Substitutions in a nanobody against a Termititenax ATP synthase subunit

The target is the ATP synthase F1 complex delta/epsilon subunit N-terminal domain-containing protein from Termititenax.

Target sequence: MKCTLVSATEQQIETEITGIFVQAVNGELGVLTGHQPLIAKLKDNSAVRLETAAPAPKIYTVGANSFLQFAGGAAVILTQSFALKVQ

Starting nanobody, numbered sequentially along the chain: QVQLVESGGGLVQAGGSLRLSCAASGSISSYYFKGWYRQAPGKQRELVAVILIFGYRLYADSVEGRSTISSDNAKNTVYLQLSSLKPEDTAVYYCNALQNSPRNPLRSTRYWGQGTQVTVSS

Predicted complex (target, then binder):
């Protein structure tokens, strides 16, 4: 699946994602390919973990006013800011 | 290629209301989201409100309860109704839409309008 992260000034497209794991305000949740549609509000300054077939996941930190939409087989993360966590 | 044009900004007294319009040059009904950002002088542009692909509406904490986003897909237009306006709502308001292609993993196209000024006097 595809995940697009957007802020007011930037966007990033991540492809071939097998799982998306986020810190929603009511607890951690994961989205796999084929998951039913959902929308979740994310905790401020929380981690978004994107898994692929590769062993190392990509991890982003998202800032304030962050939301995950999963619909139509694709994910969008709306946020005030995001940054890839350097490993 | 879609163009977005905002209108409806202006000068308004605190406590007043405005309705902003964003006219698109083509259909955006199938876009992943469409909505509004704003930028006050000396601040970063911030989310105000968006309509998601299934018609869900999301609002920034700063405007929740004081704004309503809606759309008229037949007119390719997105509206933002602002009420109980405060001086801190003074900003340029920008229309924004994200076109995402599920079949093309390399494409997500983001469109911005030119902005419309809202000024709230005390």
């Amino acid at each position: 699946m595809k995940c697009t992260l957007v802020s007011a000034t930037e966007q990033q497209i991540e492809t071939e994602i097998t799982g998306i794991f986020v810190q929603a305000v009511n607890g951690e949740l994961g989205v796999l390919t084929g998951h039913q549609p959902l929308i979740a509000k994310l905790k401020d300054n929380s981690a978004v973990r994107l898994e692929t077939a590769a062993p190392a996941p990509k991890i982003y930190t998202v800032g304030a006013n962050s939301f995950l939409q999963f619909a139509g087989g694709a994910a969008v993360i709306l946020t005030q800011s995001f940054a890839l966590k350097v490993q | 290629q879609v163009q977005l044009v905002e209108s409806g900004g202006g000068l308004v007294q605190a406590g007043g209301s405005l309705r902003l319009s964003c006219a698109a040059s083509g259909s955006i009904s199938s876009y992943y989201f469409k909505g509004w950002y704003r930028q006050a002088p000396g601040k970063q542009r911030e989310l105000v409100a968006v309509i998601l692909i299934f018609g869900y509406r999301l609002y920034a904490d700063s405007v929740e309860g004081r704004s309503t986003i809606s759309s008229d897909n037949a007119k390719n237009t997105v509206y933002l109704q602002l009420s109980s306006l405060k001086p801190e709502d003074t900003a340029v308001y920008y229309c924004n839409a994200l076109q995402n292609s599920p079949r093309n993993p390399l494409r997500s196209t983001r469109y911005w309008g030119q902005g419309t000024q809202v000024t709230v006097s005390s």

All structures and binding changes here are computational predictions, not measurements.

The first variant combines Leu106Pro and Ser108Tyr in CDR3 and is predicted to reduce binding. In the starting design, Leu106 only grazes target Ile13, while Ser108 hydrogen bonds to target Thr4 and, through its backbone, to target Gln11. The variant cannot be placed reliably on the target, so its contacts are unknown. The starting design remains the current lead.

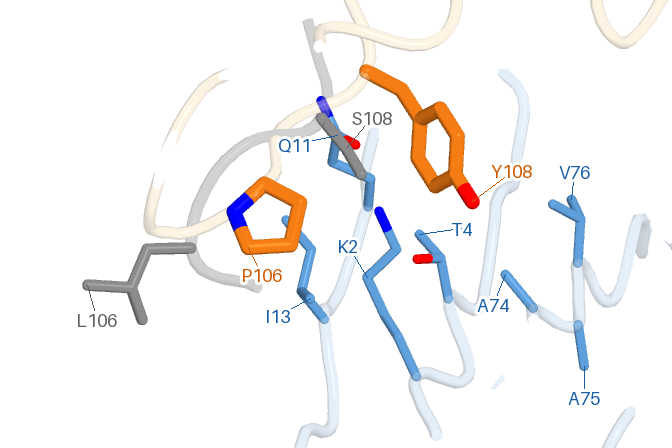
Leu106Pro and Ser108Tyr, with old side chains gray, new ones orange, and target residues including Thr4, Gln11 and Ile13 blue. Throughout, dashed lines are the polar contacts of just the one model drawn; the text goes by what most predictions agree on, which may be fewer bonds.

The Arg103Asp variant, modelled with the target, seemingly binds no differently. Neither side chain at this CDR3 position keeps a contact with the target, which probably explains why reversing the charge matters so little. It is not kept.

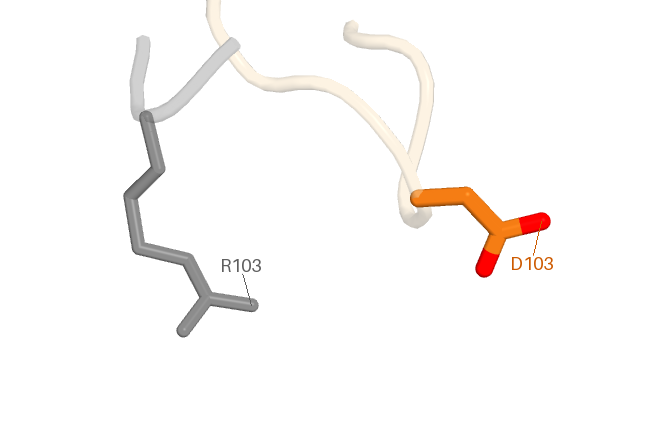
Arg103Asp, with the old binder laid onto the new pose and no target residue close enough to draw.

For Ser108Tyr alone, the computed verdict is detrimental. Again no reliable complex emerges, so tyrosine is enough to do harm without the proline. Its ring may be too large for the place serine occupies beside target Thr4 and Gln11. Serine stays.

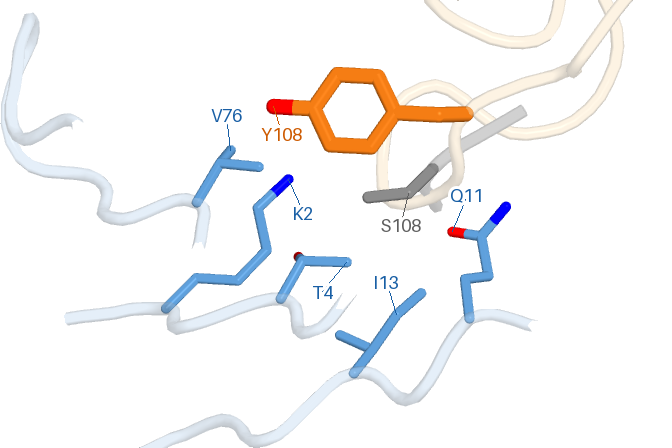
Ser108Tyr with target Thr4, Gln11 and Ile13.

Leu98Trp, also in CDR3, is predicted to enhance binding. Leucine rests against target Val76, whereas tryptophan spans target Thr4, Val6 and Val76 and hydrogen bonds to target Gln11. Elsewhere, binder Tyr32 gains a hydrogen bond to the backbone of target Ala71, and binder Ser108 loses both of its bonds. The broad indole, with its polar NH, appears to suit this partly polar strand surface well enough to repay that loss. This variant becomes the current lead.

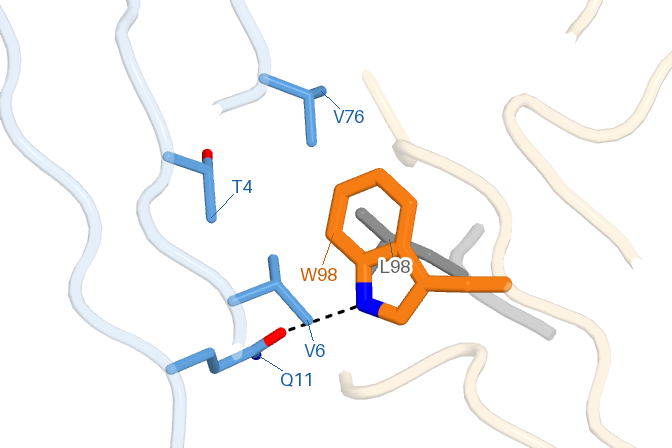
Leu98Trp with target Thr4, Val6, Gln11 and Val76.

With Tyr56Arg and Leu58Glu in CDR2, the modelled nanobody is seemingly a far stronger binder. Arginine keeps tyrosine's contact with target Ile39 and adds a hydrogen bond to that residue's backbone, as a long chain with a polar tip can. Glutamate lies against target Phe67, as leucine did. Binder Val50 and Leu52 also gain contacts with target Leu78 and Phe67, respectively. Neither substitution can be credited alone, and both are carried forward.

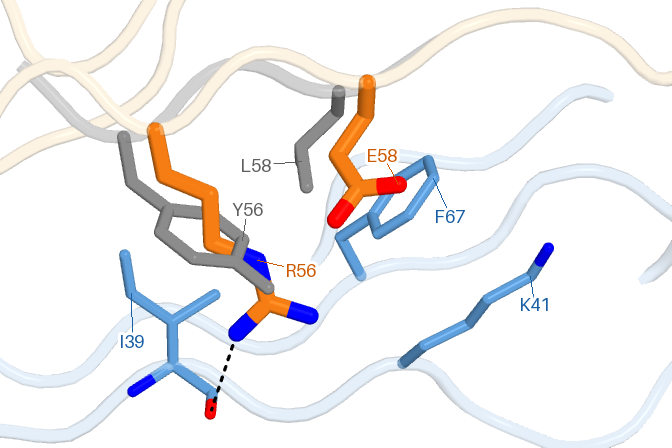
Tyr56Arg and Leu58Glu with target Ile39, Lys41 and Phe67.

For Phe33Thr in CDR1, the predicted effect is detrimental. The phenyl ring covers target Val6 and Leu78, while threonine only brushes target Gln69. Neighbouring binder Tyr32 loses its hydrogen bonds to target Gln69 and Ala71, suggesting that the ring both buries hydrophobic surface and positions the loop. Phenylalanine stays.

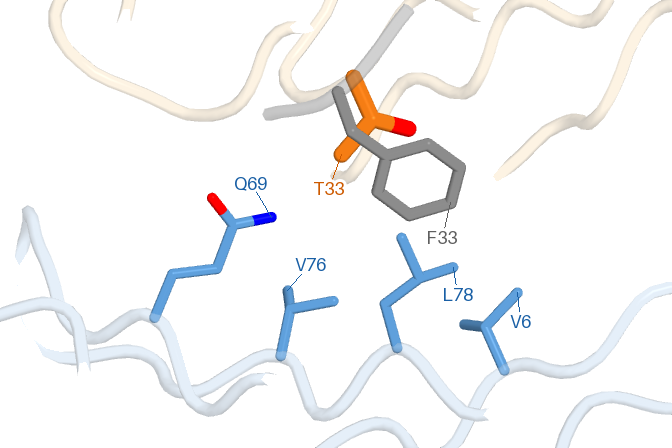
Phe33Thr with target Val6, Gln69, Val76 and Leu78.

Phe33Ile together with Ile53Leu is predicted to reduce binding greatly. Though hydrophobic, Ile33 scarcely reaches the target, and binder Tyr32 loses the same two bonds. In CDR2, Leu53 keeps the backbone hydrogen bond to target Gln69 but gives up packing against target Ile39. Both losses may contribute, and the current lead is unchanged.

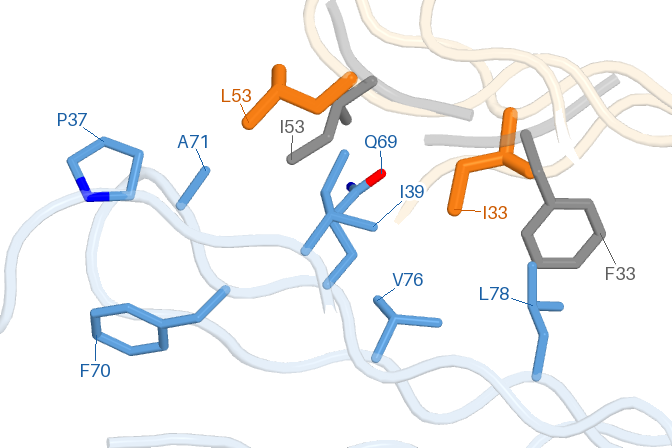
Phe33Ile and Ile53Leu with target Ile39, Gln69, Val76 and Leu78.

The Val50Leu variant, modelled in the complex, is seemingly a far weaker binder. This CDR2 valine sits against target Leu78, yet the longer leucine hardly meets it. Binder Leu52 also loses target Phe67, and binder Trp112 loses target Ala8. The site probably has no room for an extra carbon without shifting the surrounding interface, and valine is retained.

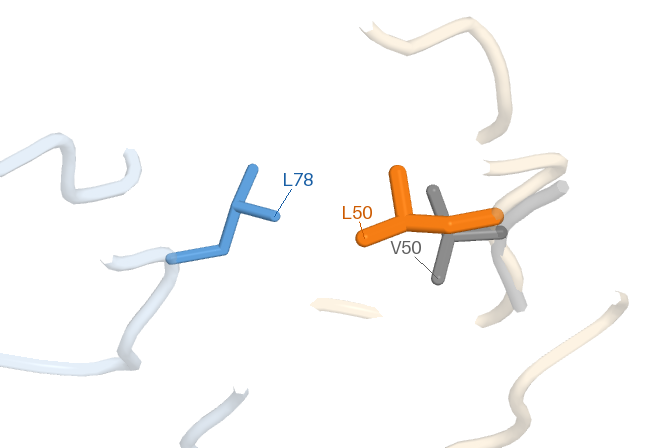
Val50Leu with target Leu78.

For Leu52Phe in CDR2, the computed verdict is beneficial. Phenylalanine keeps leucine's contacts with target Ile39, Phe67 and Gln69 and extends to target Leu78, which binder Leu47 now touches too. Although binder Ile53 loses target Ile39, the ring appears to fill this largely hydrophobic patch more completely. The variant becomes the current lead.

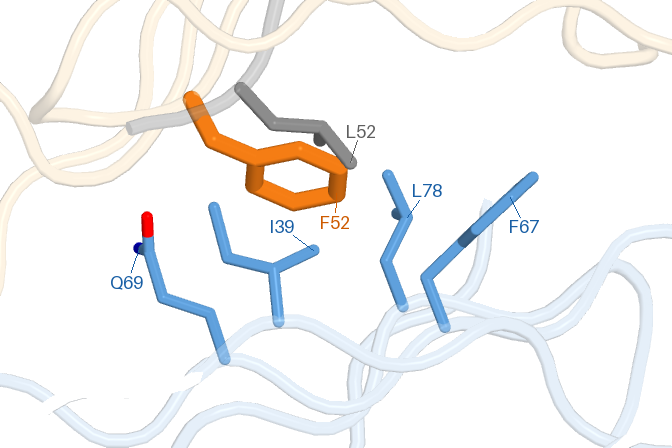
Leu52Phe with target Ile39, Phe67, Gln69 and Leu78.

The combination of Phe33Ile, Arg56His, Trp98Ile and Asn100Ser is predicted to reduce binding. Ile33 meets target Gln69 and Val76 but misses Val6 and Leu78. His56 stays against target Ile39 without the hydrogen bond, Ile98 retains almost none of tryptophan's packing, and Ser100 loses asparagine's bond to target Lys2. Binder Tyr32 again loses its hydrogen bonds. With four side chains shrinking at once, the blame cannot be assigned, and none is kept.

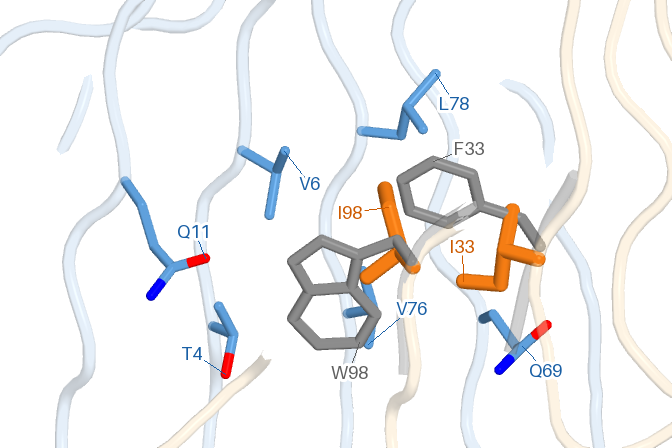
Phe33Ile and Trp98Ile with target Thr4, Val6, Val76 and Leu78.

The modelled Arg107Gly variant seems to bind about as well as the current lead. This CDR3 residue hydrogen bonds to target Lys2 through its backbone, which glycine can do too, so the side chain appears dispensable. The substitution is not adopted.

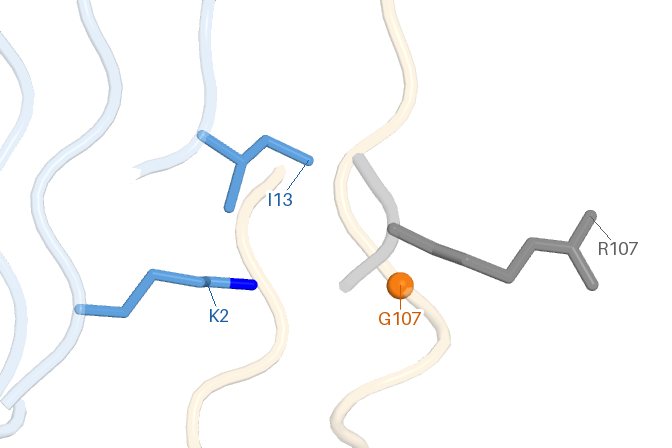
Arg107Gly with target Lys2 and Ile13.

For Phe54Leu, Tyr59Ser, Trp98Met and Asn100Glu together, the predicted effect is beneficial. In CDR2, Phe54 touches only target Pro37 and Ala71, whereas leucine adds target Leu38, Ile39 and Gln69, with a backbone hydrogen bond to the last. Glu100 turns a hydrogen bond with target Lys2 into a salt bridge. Met98 keeps only target Val6 from tryptophan's contacts, and binder position 59 remains peripheral. The closer packing and the charge pair plausibly outweigh the loss of the indole, though neither is isolated. All four enter the current lead.

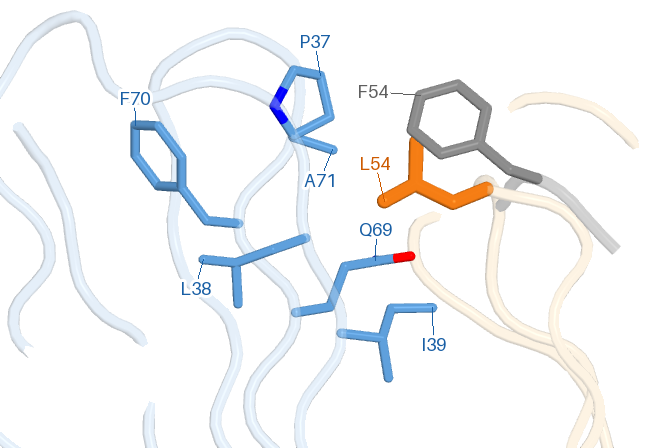
Phe54Leu with target Pro37, Leu38, Ile39, Gln69 and Ala71.

Phe33Tyr with Glu58Asp is predicted to leave binding about the same. Tyrosine keeps target Leu78 but loses Val76, and aspartate still lies against target Phe67. Binder Tyr32 holds its hydrogen bonds this time, consistent with an aromatic neighbour supporting the loop. The pair is not carried forward.

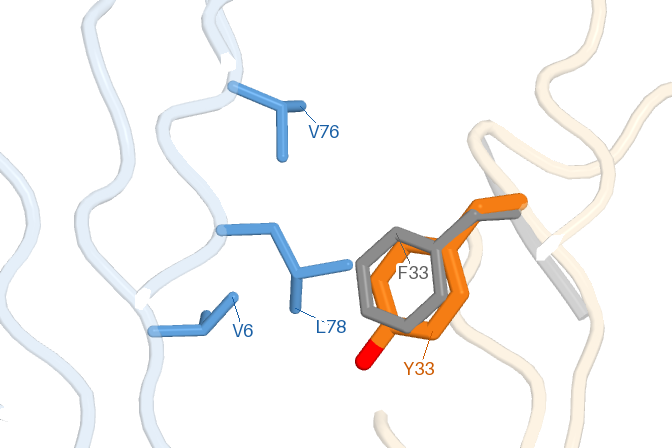
Phe33Tyr with target Val6, Val76 and Leu78.

The Leu54Ile variant, modelled with the target, is seemingly no different as a binder. Isoleucine keeps target Leu38 and Ile39 but loses Pro37, Gln69 and Ala71, while binder Tyr32 gains target Ala74. The two retained contacts may be the ones that matter most here. Leucine stays.

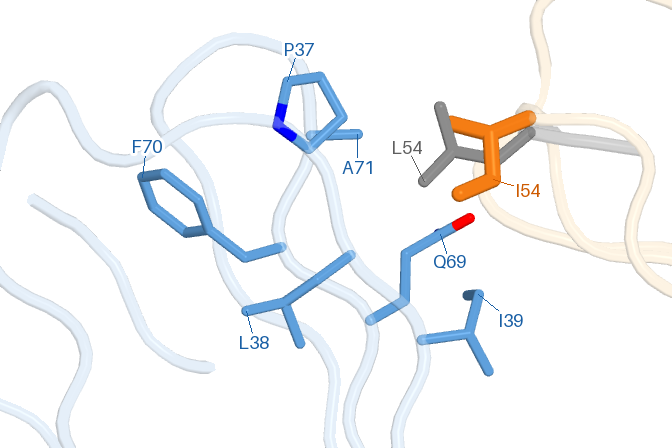
Leu54Ile with target Pro37, Leu38, Ile39, Gln69 and Ala71.

For Phe33Val with Leu54Phe, the computed verdict is detrimental. Valine loses target Val76 and Leu78, and binder Tyr32 loses its bonds to target Lys2 and Gln69. The restored Phe54 touches only target Pro37. The result fits a preference for a ring at binder position 33 and an aliphatic chain at 54, without separating the two. Neither substitution is kept.

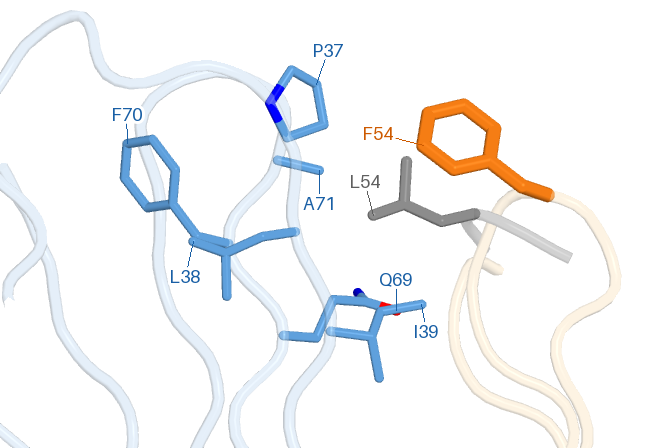
Leu54Phe with target Pro37, Leu38, Ile39, Gln69 and Ala71.

Leu106Ser is predicted to have little effect on binding. Leucine only skims target Lys2, Ile13 and Thr15, and serine skims Ile13 alone, so there is probably little hydrophobic burial to lose. The current lead stands.

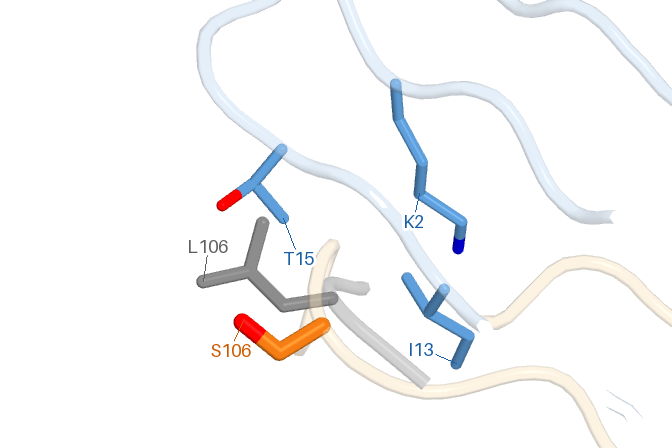
Leu106Ser with target Lys2, Ile13 and Thr15.

With Arg56Asp and Arg110Lys, the modelled nanobody seemingly binds much as before. Asp56 still touches target Ile39 but loses the hydrogen bond to its backbone. In CDR3, Lys110 preserves arginine's packing against target Val6 and its bond to the backbone of target Ser7, and adds one to that of Ala8. The changes may offset each other, or both may be minor. Neither is adopted.

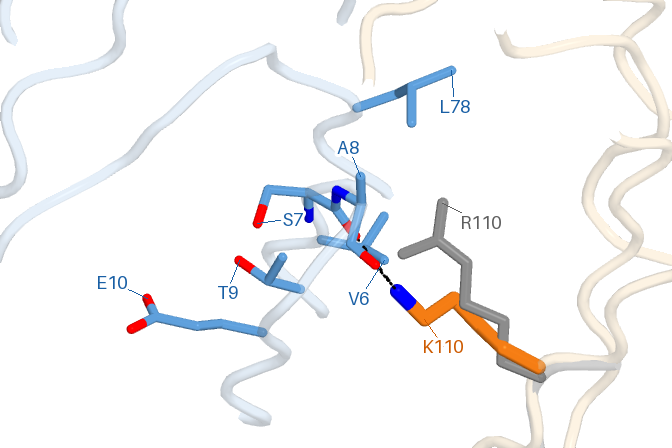
Arg110Lys with target Val6, Ser7, Ala8 and Glu10.

The best design overall carries Leu52Phe, Phe54Leu, Tyr56Arg, Leu58Glu, Tyr59Ser, Leu98Met and Asn100Glu relative to the start. It is predicted to bind far better than the starting nanobody, and its interface is modelled with confidence.

Final sequence: QVQLVESGGGLVQAGGSLRLSCAASGSISSYYFKGWYRQAPGKQRELVAVIFILGRRESADSVEGRSTISSDNAKNTVYLQLSSLKPEDTAVYYCNAMQESPRNPLRSTRYWGQGTQVTVSS

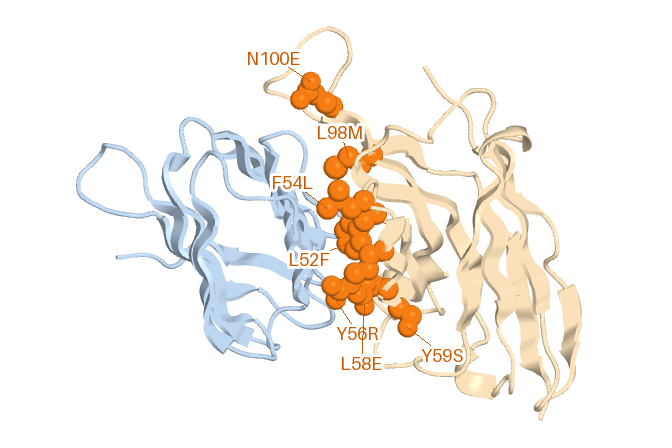
The whole final complex, with the target pale blue, the binder pale orange and side chains that differ from the start as orange spheres.

The predictions favor a binder that covers the target's hydrophobic strand residues Val6, Ile39, Phe67, Val76 and Leu78 with side chains of closely matched size. On the binder, that means an aromatic ring at 33, a compact valine at 50, phenylalanine at 52, and leucine or isoleucine at 54. At 98, tryptophan improves on leucine, and methionine serves in the best combination.

Around this core, the favored design pairs binder Glu100 with target Lys2 and binder Asp61 with target Lys41, and holds target Gln69 through the backbones of binder residues 32, 53 and 54. Binder Arg56 and Glu58 are favored as a pair, though variants with aspartate at either position fare similarly. Binder positions 103, 106 and 107 appear to ask little of their side chains. The predictions argue against a smaller, nonaromatic residue at 33, extra bulk at 50, and tyrosine in place of the small serine at 108.